# Editing a Minibinder Against a Clostridial eL8-Family Protein

The target is the ribosomal protein eL8/eL30/eS12/Gadd45 domain-containing protein from Clostridia.

Target sequence: MQELKSSHKRIVGLKQTVKAVKNGTAKNVYVAEDADEFIKQSVFDACSERNLQIIYVNSMKELGNACGIDIGASTAAIIKD

Starting binder sequence: NNPNEEEIRILEILITIVHIIIIIIRRILRRMYKSGDADKEDIDTLEELEDAAYSIAQALEERKEELEQ

All structures and binding outcomes here are computational predictions, and none has been measured in an experiment.

## Contacts along both binder helices

Trial 1. With R26M/Y33F applied, predicted binding to the target is reduced. In the parent, meaning the best design so far, binder Arg26 lies against target Met60 and hydrogen-bonds to the backbone of target Gly72, while binder Tyr33 rests on target Phe38. The edited binder has no reliable placement on the target. Methionine cannot donate arginine's hydrogen bond and phenylalanine lacks tyrosine's hydroxyl, so either edit could contribute.

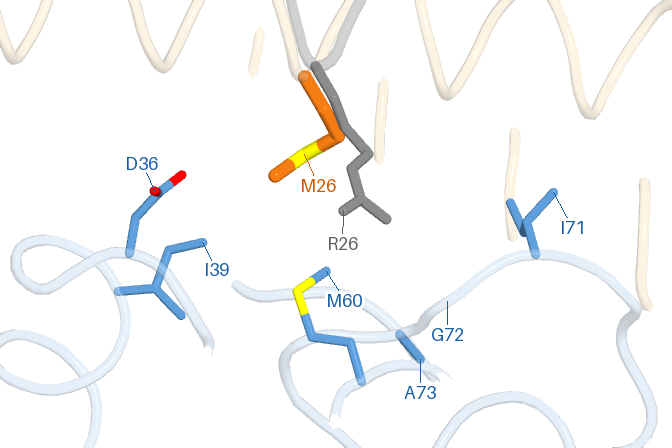
R26M is shown with the old side chain in gray, the new one in orange, and target residues including Met60, Ile71 and Gly72 in blue. Dashes in these pictures mark polar contacts in a single prediction; only those that persist from model to model count as bonds in the text.

Trial 2. If R30Y/Y33N/D51S is engineered into the binder, the target is expected to find it a looser partner. The parent's Asp51 hydrogen-bonds to the backbone of target Leu14, Lys15 and Gln16 at the start of a helix, where exposed amide groups typically suit a carboxylate. Serine is shorter and uncharged. The other edits remove the binder ring beside target Phe38 and an arginine that grazes target Asp36. No dependable complex emerges, and the effects cannot be separated.

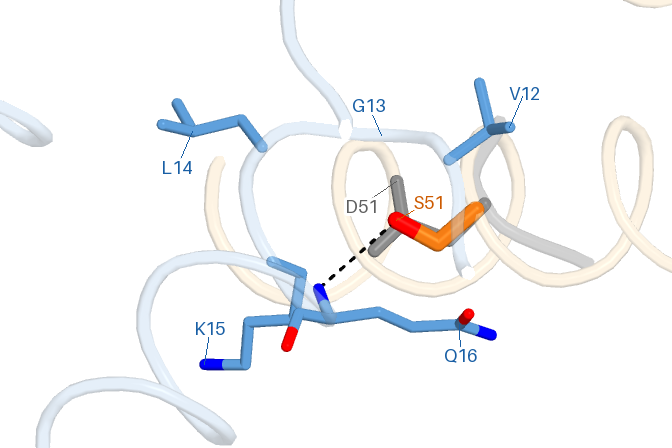
D51S is shown beside the target stretch from Val12 to Gln16.

Trial 3. Think of R26K/Q58D as a downgrade to predicted binding. Lysine keeps the charge of binder Arg26 but may not reproduce its hydrogen bond to target Gly72. Aspartate brings a charge to where binder Gln58 meets the nonpolar target residues Val12 and Ile69. Both explanations are inferences from the parent, since the variant's position is uncertain.

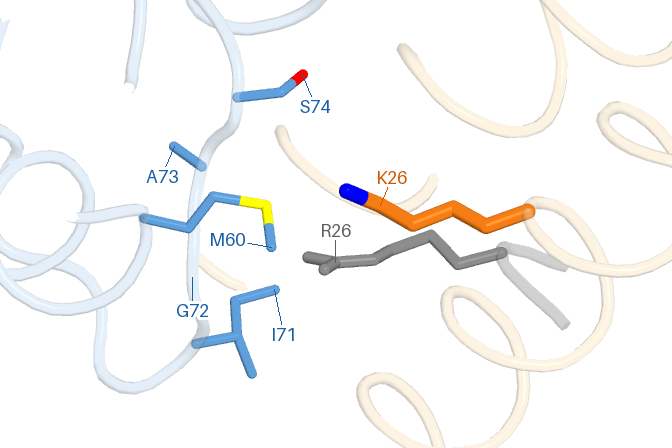
R26K is shown with target Met60 and Ile71 through Ser74.

Trial 4. With E47D/Q58V/E61D, modelled binding weakens. Each edit shortens a binder side chain that reaches the target: Glu47 forms a salt bridge with target Lys15, Gln58 covers target Val12 and Ile69, and Glu61 also meets Ile69. Lost reach is a plausible cause, although there is no trustworthy complex to check it against. The starting design remains the parent.

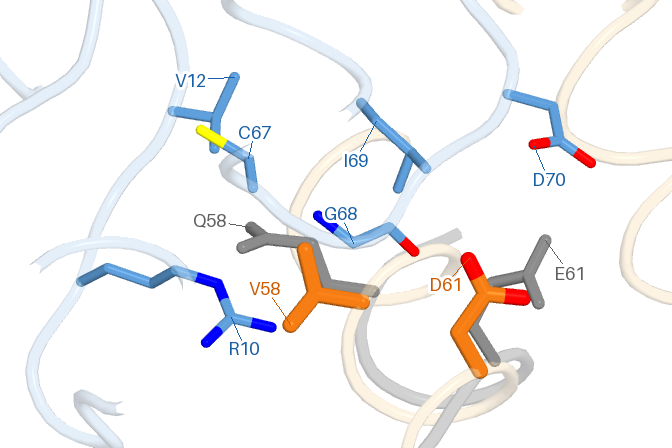
Q58V/E61D is shown with target Arg10, Val12, Ile69 and Asp70.

## Around target Gln16, Val12 and Ile69

Trial 5. With K34R/S55T applied, binding is predicted to be enhanced. Binder Lys34 has no persistent partner, whereas Arg34 brushes the oppositely charged target Asp36. Binder Ser55 hydrogen-bonds to target Gln16, while Thr55 keeps a hydroxyl but makes only light contact there in this structure. These small shifts do not clearly explain the gain. Both edits carry forward.

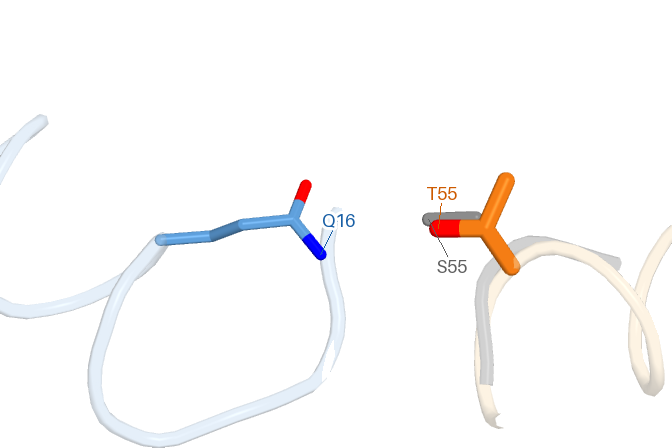
S55T is shown next to target Gln16.

Trial 6. If Q58M is built into the parent, the target is expected to find it a far tighter partner. Binder Gln58 contacts target Val12 and Ile69, and Met58 keeps both while extending to target Arg10 and Ile11. Because the edit stands alone, the gain belongs to it. A flexible, nonpolar side chain probably fits this hydrophobic patch better than an amide, which is costly to withdraw from water. Met58 joins the parent.

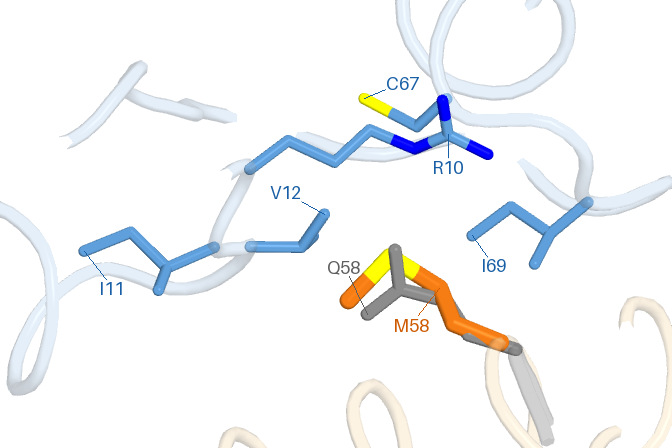
Q58M is shown among target Arg10, Ile11, Val12, Cys67 and Ile69.

## Around target Phe38 and the Ile69 to Gly72 loop

Trial 7. Think of Y33W/A57L/E61S as a large downgrade to computed binding. Binder Trp33 meets the same target residues as this parent's tyrosine: Asp36, Phe38 and Ile39. Binder Leu57 engages target Ile69 more fully than alanine does, but Ser61 gives up most of glutamate's contact there.

Elsewhere, binder Arg30 gains a salt bridge to target Asp36, while binder His19, Arg26 and Tyr54 lose their packing against target Asp70, Met60 and Gly72, respectively. Such scattered changes suggest that the binder sits differently, though no single edit can be blamed. None is kept.

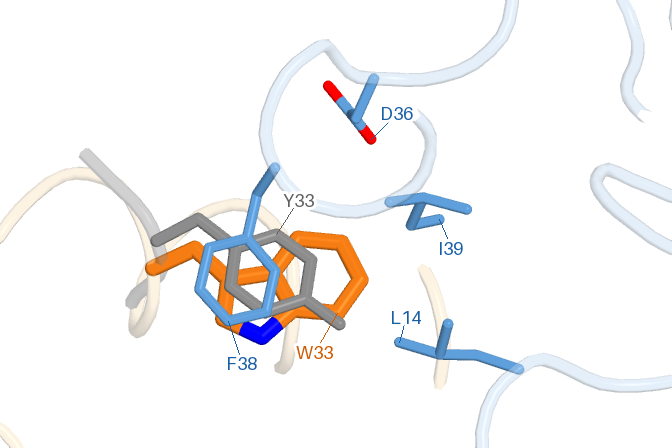
Y33W is shown with target Leu14, Asp36, Phe38 and Ile39.

Trial 8. With N4H/I23R/I24T, predicted binding improves. Binder positions 4 and 24 have no lasting target contact before or after, and Arg23 only skims target Ile71, which Ile23 presses against. The contacts therefore do not explain the result. One possibility is that polar residues suit the exposed parts of this isoleucine-rich helix. All three edits pass into the parent.

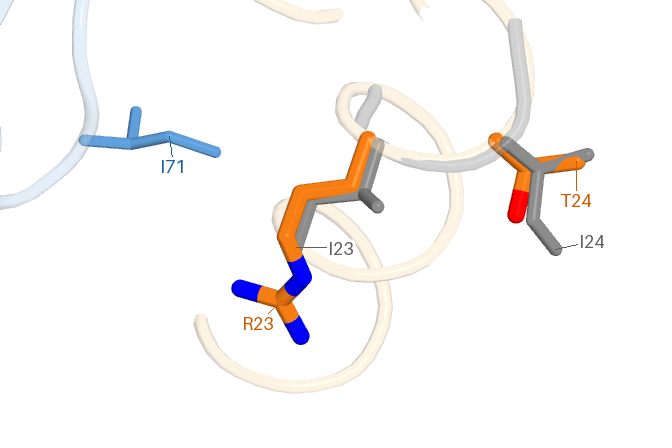
I23R/I24T is shown with target Ile71.

Trial 9. With I13T/Y33W applied, modelled binding is reduced. Binder position 13 makes no consistent target contact with either side chain. Binder Tyr33 now lies against target Phe38 and Ile39, and Trp33 retains only Phe38. The larger ring may fit poorly, but an indirect effect of Thr13 cannot be excluded. The parent stands.

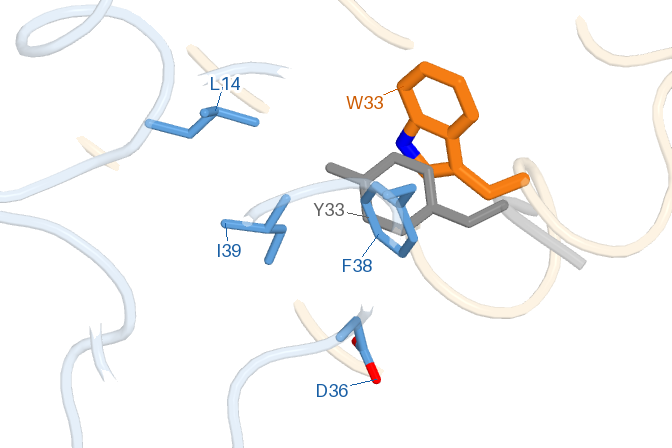
Y33W is shown near target Phe38 and Ile39.

Trial 10. If I22V/K40R/E48L is introduced, the binder is predicted to become a looser partner. Binder Val22 still contacts target Ile71, though it offers less nonpolar surface than isoleucine, and position 40 stays out of the interface. Binder Leu48 leans on target Lys15 more than Glu48 does, but removes a negative charge near that lysine. Binder Tyr54 also trades packing against target Gly72 for Gly13. Any of these changes could matter, and the edits are dropped.

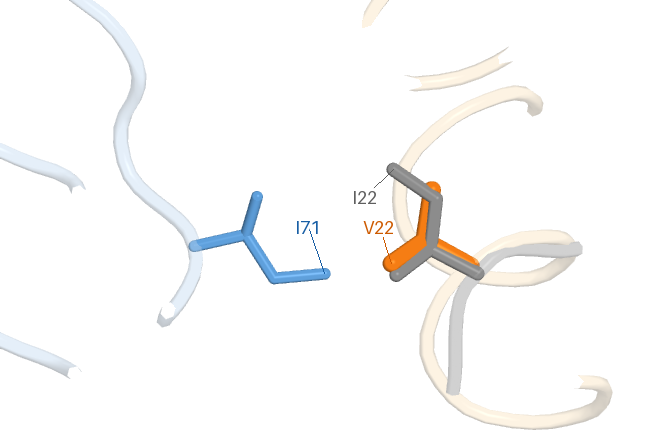
I22V is shown beside target Ile71.

Trial 11. Think of Y33R as a roughly neutral edit for predicted binding. Binder Arg33 keeps tyrosine's contact with target Phe38 and loses the one with Ile39. Arginine's long chain and flat, charged tip can both lie against an aromatic ring, which may explain the tolerance. Neither a ring at position 33 nor its contact with Ile39 appears essential. The parent keeps Tyr33.

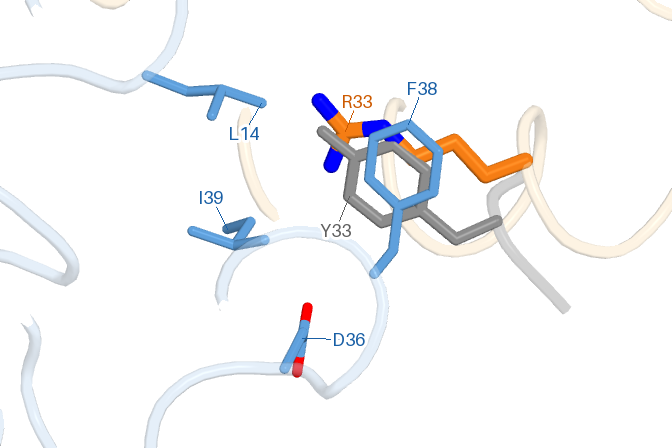
Y33R is shown with target Leu14, Asp36, Phe38 and Ile39.

Trial 12. With H19E/R23V/E61Q, computed binding weakens sharply. Binder His19 rests against target Asp70 and Ile71. Glu19 keeps the Ile71 contact but puts a negative charge close to Asp70. Binder Val23 restores packing against target Ile71, while Gln61 leaves target Ile69 and only grazes Gly68. Charge repulsion and the lost Ile69 contact are both reasonable suspects, though neither is isolated. The parent is unchanged.

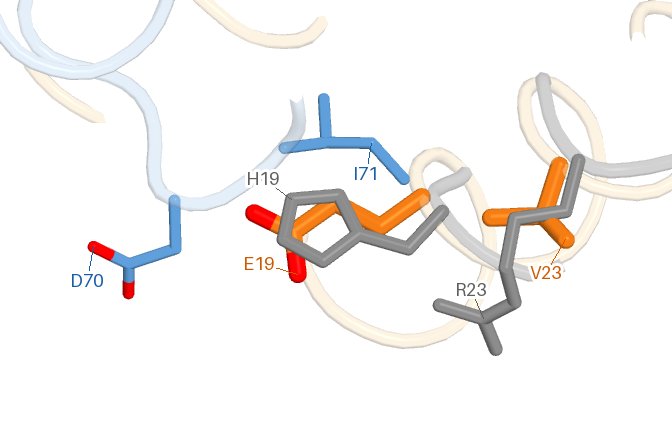
H19E/R23V is shown with target Asp70 and Ile71.

Trial 13. With Y33W applied alone, binding is expected to be reduced. Binder Trp33 touches target Phe38 and Ile39 just as Tyr33 does, so the contacts offer no explanation. The trial does isolate tryptophan as unfavorable. Since the long but flexible arginine is tolerated, the difficulty may lie in the broad, rigid indole ring. Tyr33 stays.

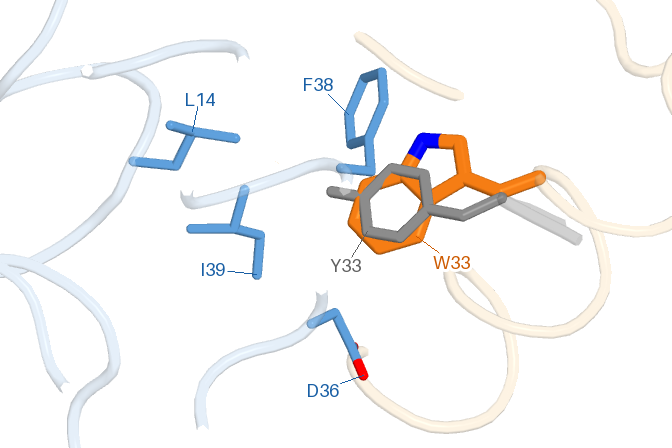
Y33W is shown amid target Leu14, Asp36, Phe38 and Ile39.

Trial 14. If L14K/Y33W is engineered into the parent, the target is predicted to hold it more loosely. Neither leucine nor lysine at binder position 14 steadily engages the target, and binder Trp33 keeps target Phe38 while losing Ile39. The result agrees with that of tryptophan alone and reveals little about Lys14. Neither edit is retained.

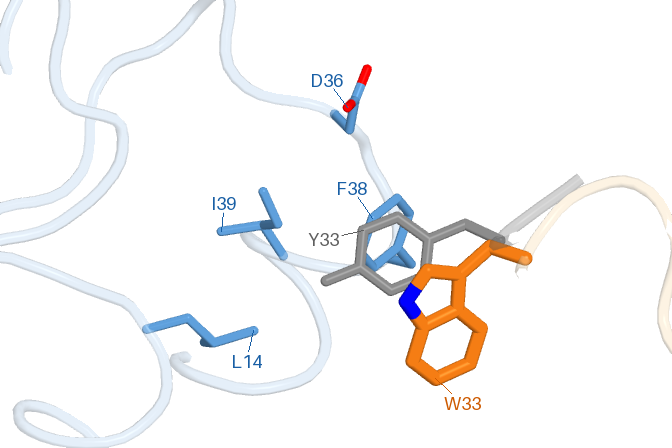
Y33W is shown alongside target Asp36, Phe38 and Ile39.

## Around target Lys15

Trial 15. Think of Y33W/E48T as a downgrade to modelled binding. Binder Trp33 again contacts target Phe38 without Ile39. Binder Thr48, like Glu48, has only marginal contact with target Lys15, but neighboring binder Glu47 loses its salt bridge to that lysine. A less acidic setting for Lys15 may add to the cost of tryptophan, although this trial cannot establish it. The parent remains in place.

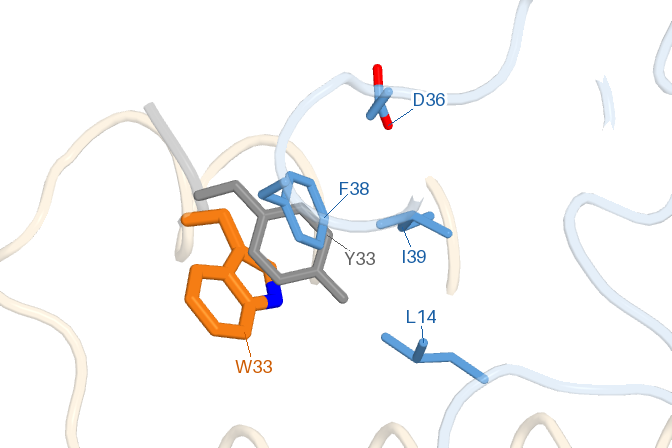
Y33W is shown with target residues including Leu14, Phe38 and Ile39.

Trial 16. With R26Y/D51P, predicted binding weakens greatly. The variant cannot be placed on the target with any certainty. Tyrosine replaces the binder arginine that bonds to target Gly72, and proline removes the carboxylate facing the backbone of target Leu14 through Gln16. Proline also lacks a backbone amide hydrogen and may distort the binder's second helix. Both edits are discarded.

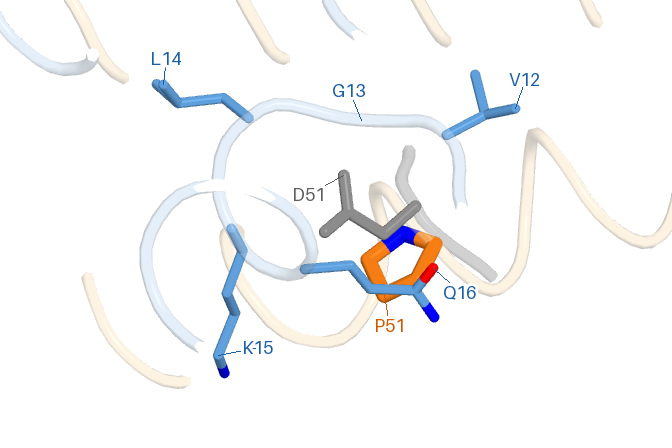
D51P is shown beside target Val12, Gly13, Leu14, Lys15 and Gln16.

## The interface as a whole

The best design is the parent established in trial 8. It carries N4H/I23R/I24T/K34R/S55T/Q58M, has a confidently modelled interface, and is predicted to bind far better than the starting design.

Final binder sequence: NNPHEEEIRILEILITIVHIIIRTIRRILRRMYRSGDADKEDIDTLEELEDAAYTIAMALEERKEELEQ

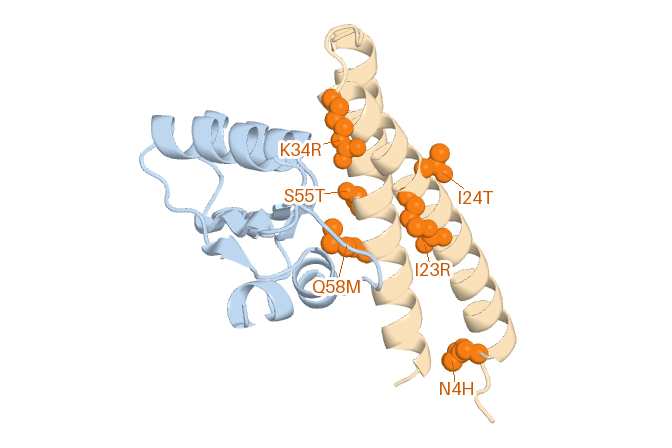
The final complex is shown with the target in pale blue, the binder in pale orange, and side chains that differ from the start as orange spheres.

On the binder's second helix, the predictions favor methionine at position 58, lying across target Arg10, Val12 and Ile69. This is the only gain traced to a single edit. Binder Tyr54 shares the Val12 and Ile69 patch and hydrogen-bonds to the backbone of target Gly72, although no trial tests its replacement. Binder Glu61 adds further packing against target Ile69.

Earlier in that helix, the favored design is polar and acidic. Binder Asp51 bonds to the backbone of target Leu14 through Gln16, and binder Asp44 and Glu47 form salt bridges with target Lys15. In the final structure, binder Thr55 also hydrogen-bonds to target Gln16.

On the first helix, the predictions favor keeping His19 and Ile22 against target Ile71, and Arg26 against target Met60 and Gly72. Binder position 33 faces target Phe38, where tyrosine and arginine serve about equally.

The clearest thing to avoid is tryptophan at position 33. The predictions also disfavor designs that replace binder Arg26 or Asp51, put an acid at position 19 beside target Asp70, or shorten the side chains at positions 22, 47, 58 and 61. Those cautions are less certain, because each comes from edits made in combination.